The target was the bacterial 50S ribosomal protein L29, a small component of the large ribosomal subunit. Its site was a helical surface on which hydrophobic side chains lay among charged and polar ones, including several lysines and arginines. The binder was an antibody Fv, numbered here sequentially along each chain. All structures were predicted, and the verdicts on binding were computed from those models rather than measured.

Target sequence: MTERKIIYEENPEDVETLEDLAAKFEAKIEILLQQIQRAPTVKLKDEAIQQISRLRKKLRERLKQFGN

Starting design: VH: EVQLVESGGGLVQPKGSLKLSCAASGFTFSSYNMNWVRQAPGKGLEWVARIEYKSLNYATYYADSVKDRFTISRDDSQSMLYLQMNNLKTEDTAMYYCVREREPQRKWEYGFVLEYWGQGTLVTVSA VL: DIQMTQSTSSLSASLGDRVTISCRASQDTGDEVNWYQQKPDGTVKVLIYYTDELASGVPSRFSGSGSGTDYSLTISNLEQEDIATYFCQQAYNLFVTFGGGTKLEIK

Here is the predicted structure of the unmutated complex.
């Protein structure tokens, strides 16, 4: 199974707080939501939605680590 | 307190048309994406159509089984959701549910969560 | 198209039992799986969203788990009110799809 390229990287050294991490992910997700709105095809909308899902999964995993 | 009340179901012949309505109350209707989901007798749930709210330009999406025959629409001033069903087939016989999506608490919670469901309205397509 | 398969269509258990309902996706869904309960009178409500997040007002005896293509709903300490049909649903793309449902009955 081919690993999808990740446009967004997590870099712990660049994140000072849990809220800084969440804000960075929110900014990326907002851009993707706008891309969904402007996408000319269902395929491009689906690709953006799947990128949001991957970012959301990463953020949730990171939030669980900080909350524990 | 959230209420979704469907109406407009009934008996119709094949190739006929029917328009379903859903009256929403107890929440700010214009802030939510809305869906229709149906269930044929003795069968599982099938998503039918989705209409997004104003900030997402009222974009619409349809299941392949109903595309080009059904039209989802909304009237935010009256808090109403609609489903225009044309060229009906016996396979369209089902209970039709009006469904409100969850509003994300945080932006990263974007997803298609079908949070509140109406009681449904029955559509029977029979010769 | 992402197909969701609930291989068990009907399940019978006793009050107090622990029950696990399975759901398999035809491809990775990124943990974007929700669970719904449909009571015998037809009413439907969401139980679990995003694999393991309990919806408001849902008893803690309900829980969800999974990743990739394999997901499950667990009901601990089964009660009479849990008689229902349970559906999984993927939310990984624009086209919502449901599993076929698992009808739970109490012996």
């Amino acid at each position: 199974m081919t690993e999808r390229k990740i446009i967004y990287e997590e870099n712990p050294e660049d994140v000072e707080t849990l809220e800084d991490l969440a804000a960075k992910f929110e900014a990326k997700i907002e851009i993707l939501l706008q891309q969904i709105q402007r996408a000319p095809t269902v395929k491009l909308k689906d690709e953006a939605i799947q990128q949001i899902s991957r970012l959301r999964k990463k953020l949730r995993e990171r939030l669980k680590q900080f909350g524990n | 307190e959230v209420q979704l009340v469907e109406s407009g179901g009934g008996l119709v012949q094949p190739k006929g048309s029917l328009k379903l309505s859903c009256a929403a109350s107890g929440f700010t209707f214009s802030s939510y994406n809305m869906n229709w989901v149906r269930q044929a007798p003795g069968k599982g749930l099938e998503w039918v159509a989705r209409i997004e709210y104003k900030s997402l330009n009222y974009a619409t999406y349809y299941a392949d089984s109903v595309k080009d025959r059904f039209t989802i629409s909304r009237d935010d001033s009256q808090s109403m959701l609609y489903l225009q069903m044309n060229n009906l087939k016996t396979e369209d016989t089902a209970m039709y549910y009006c469904v409100r999506e969850r509003e994300p608490q945080r932006k990263w919670e974007y997803g298609f969560v079908l949070e509140y469901w109406g009681q449904g309205t029955l559509v029977t397509v029979s010769a | 198209d992402i197909q969701m398969t609930q291989s068990t269509s009907s399940l019978s258990a006793s009050l107090g039992d622990r029950v696990t309902i399975s759901c398999r996706a035809s491809q990775d869904t990124g943990d974007e799986v929700n669970w719904y309960q449909q009571k015998p009178d037809g009413t439907v409500k969401v139980l679990i969203y995003y694999t393991d997040e309990l919806a408001s007002g849902v008893p803690s005896r309900f829980s969800g788990s999974g990743s990739g293509t394999d997901y499950s709903l667990t009901i601990s300490n089964l009660e009479q009110e849990d008689i229902a049909t349970y559906f999984c649903q993927q939310a990984y793309n624009l086209f919502v799809t449901f599993g076929g449902g698992t009808k739970l009955e109490i012996k």

Each mutant was compared with its parent, the best design up to that point, which stayed in place unless a mutant outranked it.

Swapping light-chain glutamate 32 to arginine gave a mutant that was predicted to bind worse. In CDR-L1, Glu32 had hydrogen-bonded to target Ser53 and formed a salt bridge with Arg56. The mutant could not be placed reliably, plausibly because a longer, positive side chain now faced that arginine.

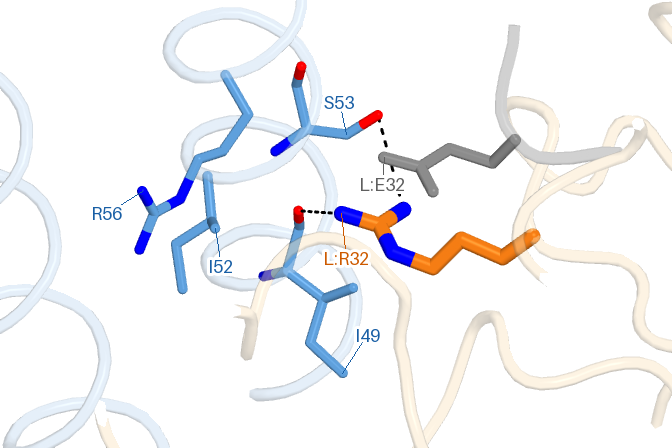
Light-chain glutamate 32 to arginine is shown near target Ser53 and Arg56, with the old side chain gray, the new one orange and target residues blue. In every panel, a dashed line is a polar contact in that particular model; the description keeps to bonds found in a majority of the models.

Heavy-chain lysine 107 to leucine was expected to enhance affinity. This CDR-H3 residue gave up a salt bridge with target Glu30 and rested against Glu26 instead. An exposed ion pair often contributes little, and leucine may have offered a better surface to the carbon portion of the glutamate. This mutant became the parent.

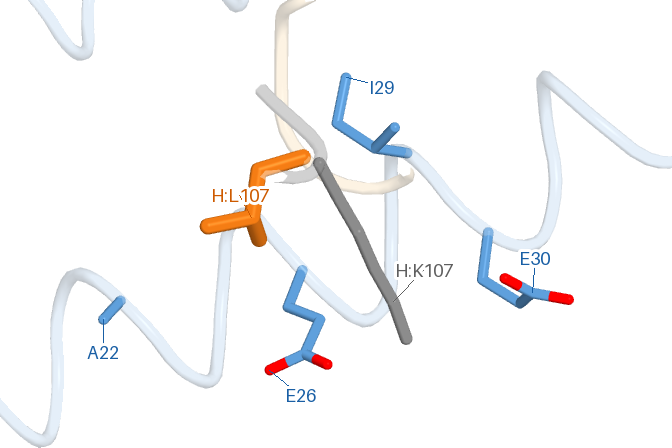
Heavy-chain lysine 107 to leucine is shown with target Glu26, Ile29 and Glu30.

The mutant carrying light-chain aspartate 52 to glutamate ranked lower. From CDR-L2, aspartate had bridged both Arg60 and Lys64 of the target, whereas glutamate engaged only Arg60. The charge was unchanged, so the extra methylene probably left the carboxylate less well positioned.

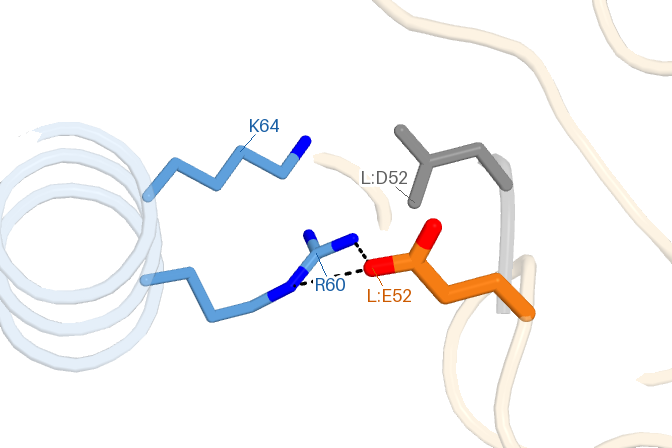
Light-chain aspartate 52 to glutamate is shown with target Arg60 and Lys64.

Heavy-chain arginine 106 to tyrosine, in CDR-H3, was predicted to be damaging. Arg106 had formed a salt bridge with target Glu26, which a neutral ring could not reproduce. That loss may explain why no dependable complex emerged.

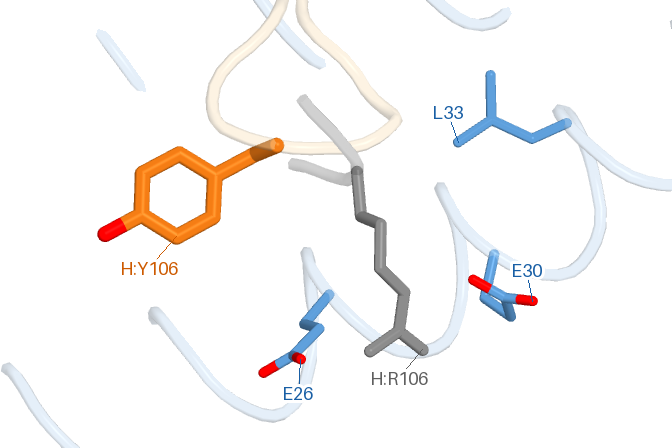
Heavy-chain arginine 106 to tyrosine is overlaid on the parent's pose near target Glu26, Glu30 and Leu33.

With heavy-chain glutamate 109 changed to arginine, predicted binding was worse. This CDR-H3 glutamate had only grazed target Arg56, yet the mutant's placement was uncertain. So light a contact explained little, although reversing the charge near an arginine could have introduced repulsion.

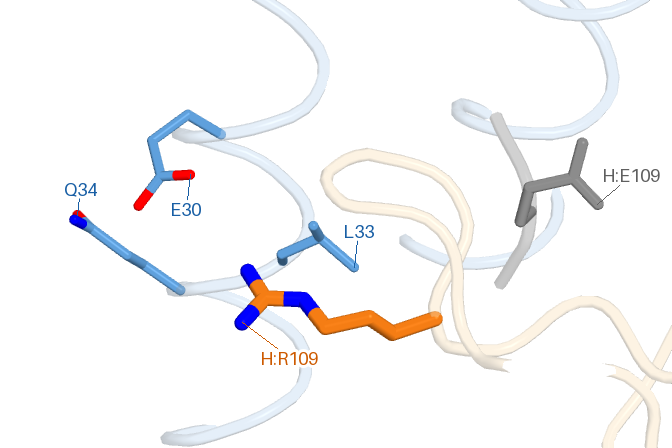
Heavy-chain glutamate 109 to arginine is overlaid on the parent's pose near target Glu30, Leu33 and Gln34.

Combining heavy-chain leucine 107 to tyrosine with light-chain tyrosine 50 to phenylalanine and leucine 94 to glycine was expected to reduce affinity sharply. In the parent, Leu107 met target Glu26, Tyr50 lay along Arg56 and Arg60, and Leu94 nestled against Lys45, Asp46 and Ile49. The swaps added bulk, removed a hydroxyl and deleted a side chain, respectively. No trustworthy pose resulted, and no single swap could be blamed.

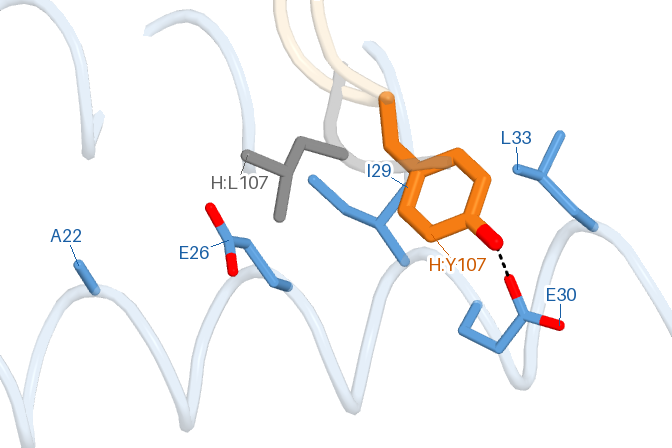
Heavy-chain leucine 107 to tyrosine is shown with target Glu26, Ile29 and Glu30.

Light-chain leucine 94 to tyrosine, made alone, ranked far lower. Besides its side-chain contacts, this CDR-L3 leucine had made a backbone hydrogen bond to target Asp46. The mutant found no convincing fit, suggesting that a long, rigid ring did not suit the space by target Ile49.

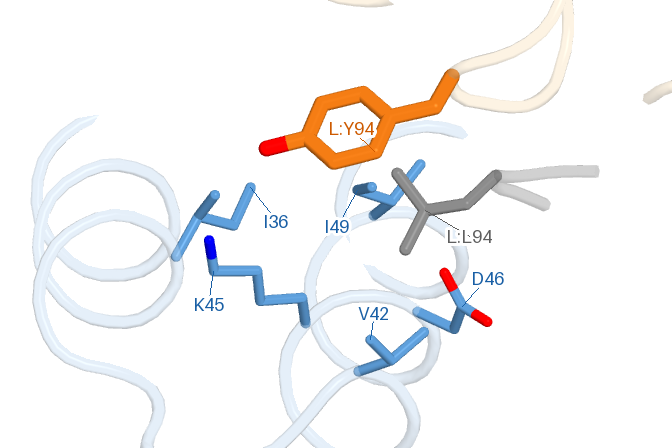
Light-chain leucine 94 to tyrosine is shown with target Lys45, Asp46 and Ile49.

A mutant joining heavy-chain tyrosine 110 to lysine with light-chain aspartate 52 to glycine and tyrosine 92 to arginine was predicted to bind far worse. Tyr110 had covered target Leu33 and Ile36, Asp52 had paired with Arg60 and Lys64, and Tyr92 had leaned on Gln50 and Ser53. The complex was no longer well defined. Each swap made the binder more positive opposite a largely basic surface, a plausible but unseparated cause.

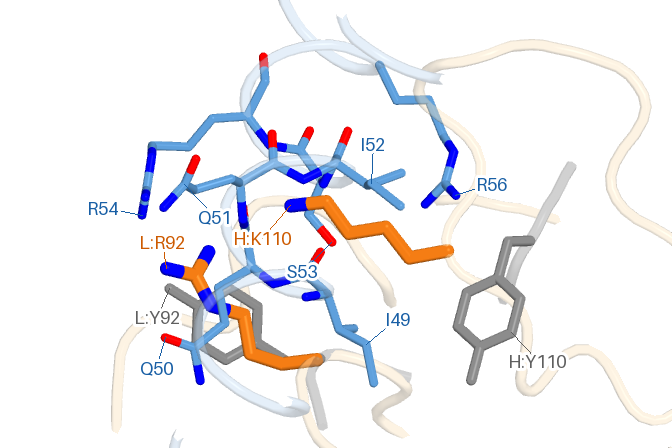
Heavy-chain tyrosine 110 to lysine and light-chain tyrosine 92 to arginine are overlaid on the parent's pose near target Ile49, Gln50, Ser53 and Arg56.

Light-chain asparagine 93 to serine was predicted to be advantageous. Asparagine had merely brushed target Asp46 and Gln50, but serine hydrogen-bonded to Asp46, and neighboring light-chain Tyr92 gained a hydrogen bond to target Arg54. The smaller side chain may have let CDR-L3 settle more snugly against the helix. Ser93 joined heavy-chain Leu107 in the new parent.

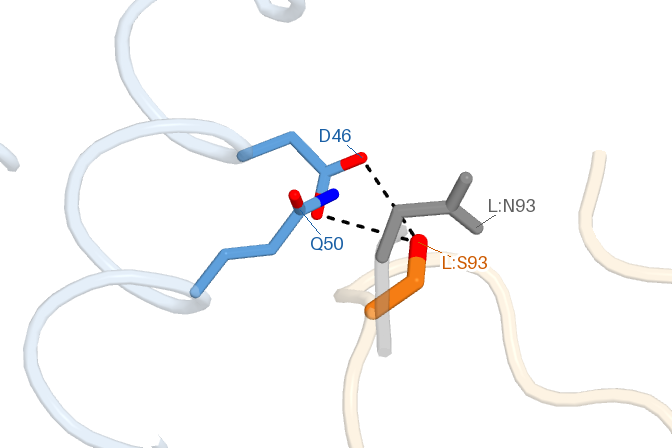
Light-chain asparagine 93 to serine is shown with target Asp46 and Gln50.

Changing heavy-chain tyrosine 110 to aspartate lowered the ranking. In this parent's model, the CDR-H3 tyrosine made only a glancing contact with target Arg56. Aspartate formed a backbone hydrogen bond to that arginine, and light-chain Glu32 also came to lie against it. These gains did not explain the decline, though the ring's nonpolar contacts in earlier models suggested that its hydrophobic surface mattered.

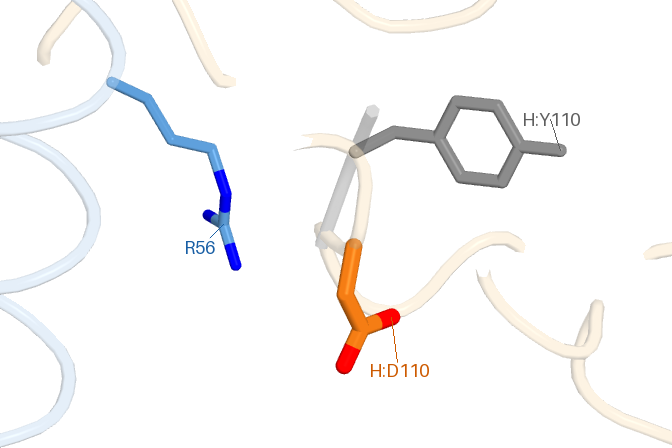
Heavy-chain tyrosine 110 to aspartate is shown beside target Arg56, with the parent overlaid on the new pose.

Light-chain alanine 91 to tryptophan, tyrosine 92 to asparagine and serine 93 to glutamine together ranked far lower. Ala91 had just reached target Ser53, Tyr92 had contacted Gln50, Ser53 and Arg54, and Ser93 had bonded to Asp46. No reliable arrangement was found for the rebuilt CDR-L3. Crowding by tryptophan, loss of the tyrosine ring or loss of the serine's bond could each have contributed.

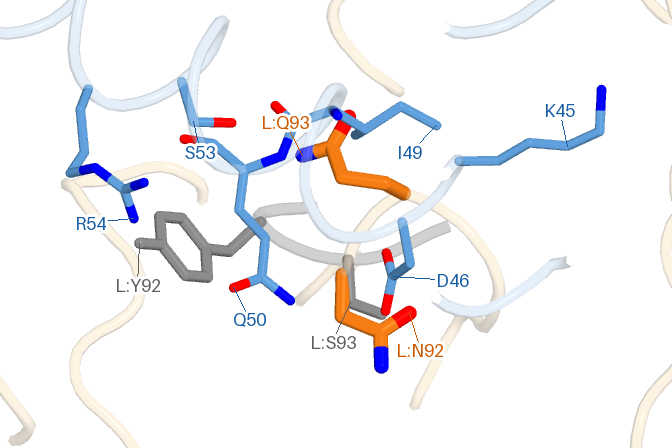
Light-chain tyrosine 92 to asparagine and serine 93 to glutamine are overlaid on the parent's pose near target Asp46, Gln50, Ser53 and Arg54.

Light-chain threonine 29 to isoleucine, glycine 30 to serine and aspartate 31 to phenylalanine were jointly predicted to improve binding. Position 29 made no consistent target contact before or after. Ser30 sat against target Ser53 and Lys57, which glycine had only skimmed, and Phe31 extended the contact at Lys57 to include Arg60. An aromatic face can suit the long side chains of such cations, although no swap was isolated.

Elsewhere, heavy-chain Glu52 gained a salt bridge to target Lys45 and heavy-chain Trp108 reached Phe25 and Ile52, while light-chain Glu53 lost its bridge to Arg60. All three CDR-L1 swaps passed into the new parent.

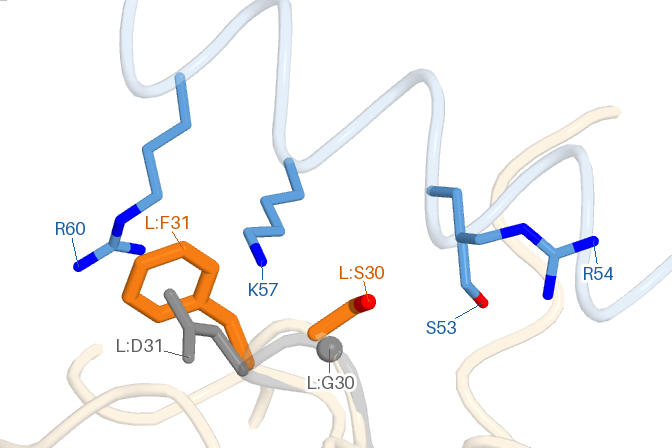
Light-chain aspartate 31 to phenylalanine and glycine 30 to serine are shown with target Ser53, Lys57 and Arg60.

Light-chain glutamate 32 to tyrosine was predicted to be highly damaging. The ring touched target Ser53 and Arg56, but the hydrogen bond to Ser53 was gone. Heavy-chain Trp108 shifted from target Phe25 and Ile52 toward Glu26 and Leu59, and heavy-chain Glu52 lost Lys45. Together with the arginine mutant, this suggested that the position needed its carboxylate, had little room for bulk, or both.

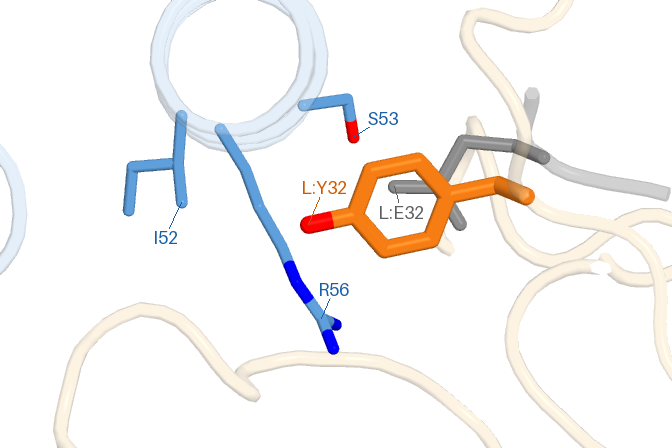
Light-chain glutamate 32 to tyrosine is shown with target Ile52, Ser53 and Arg56.

A large drop in expected affinity followed light-chain tyrosine 50 to glutamate. The CDR-L2 ring had lain against target Arg56, whereas glutamate made only faint contact with Arg56 and Arg60, despite its complementary charge. Heavy-chain Arg106 and Leu107 picked up contacts, but heavy-chain Trp108 left target Phe25 and Ile29, and the Lys45 bridge disappeared. A broad ring apparently served better here than another acid.

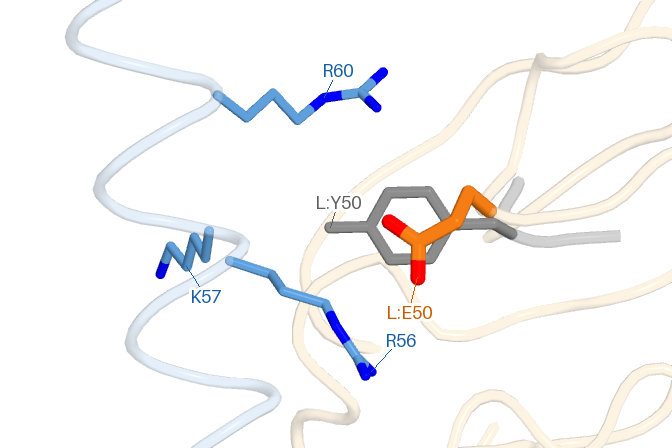
Light-chain tyrosine 50 to glutamate is shown with target Arg56, Lys57 and Arg60.

The mutant with light-chain aspartate 28 to glycine, tyrosine 92 to isoleucine and leucine 94 to valine was predicted to bind much worse. It removed the acid paired with target Lys57, replaced the ring bonded to Arg54, and shortened the side chain against Asp46 and Ile49. Its position on the target was unresolved, and the losses could not be weighed separately.

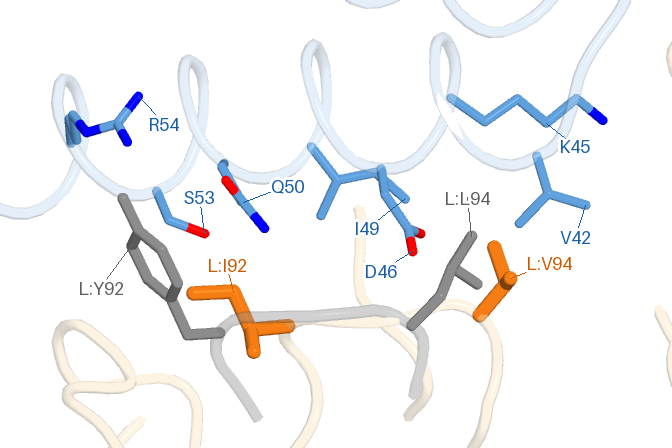
Light-chain tyrosine 92 to isoleucine and leucine 94 to valine are shown with target Asp46, Ile49, Gln50 and Arg54.

The best design overall carried heavy-chain Leu107 and light-chain Ile29, Ser30, Phe31 and Ser93. It ranked far higher than the start, with moderate confidence in its predicted interface.

Final design: VH: EVQLVESGGGLVQPKGSLKLSCAASGFTFSSYNMNWVRQAPGKGLEWVARIEYKSLNYATYYADSVKDRFTISRDDSQSMLYLQMNNLKTEDTAMYYCVREREPQRLWEYGFVLEYWGQGTLVTVSA VL: DIQMTQSTSSLSASLGDRVTISCRASQDISFEVNWYQQKPDGTVKVLIYYTDELASGVPSRFSGSGSGTDYSLTISNLEQEDIATYFCQQAYSLFVTFGGGTKLEIK

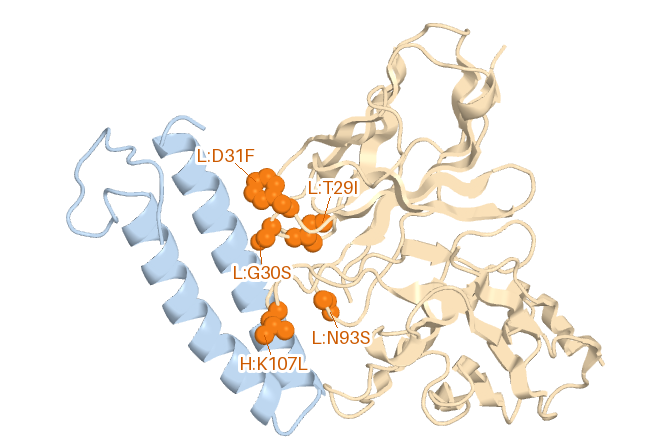
The final complex is shown with the target pale blue, the binder pale orange and the side chains that differ from the start as orange spheres.

The predictions favored aromatic cover for the target's hydrophobic residues. Heavy-chain Trp108 met Phe25, Ile29 and Ile52, while heavy-chain Tyr110 and Phe112 converged on Ile49 with light-chain Leu94. Light-chain Phe95 and heavy-chain Tyr61 covered Val42. Of these binder positions, only 110 and 94 were varied, and tyrosine and leucine remained preferred. Leucine also outranked lysine at heavy-chain 107, though it lacked a clear contact in the final model.

Along the target's basic stretch, the models favored rings at light-chain 31, 50 and 92 beside acids at 28, 32 and 52, with the evidence for 28, 31 and 92 coming only from combined swaps. Target Asp46 was best served by a small hydrogen-bond donor at light-chain 93. The predictions argued against adding positive charge near target Arg56, enlarging light-chain 32, 52 or 94, removing heavy-chain Arg106, or trading an interface tyrosine for an acid simply because an arginine lay nearby.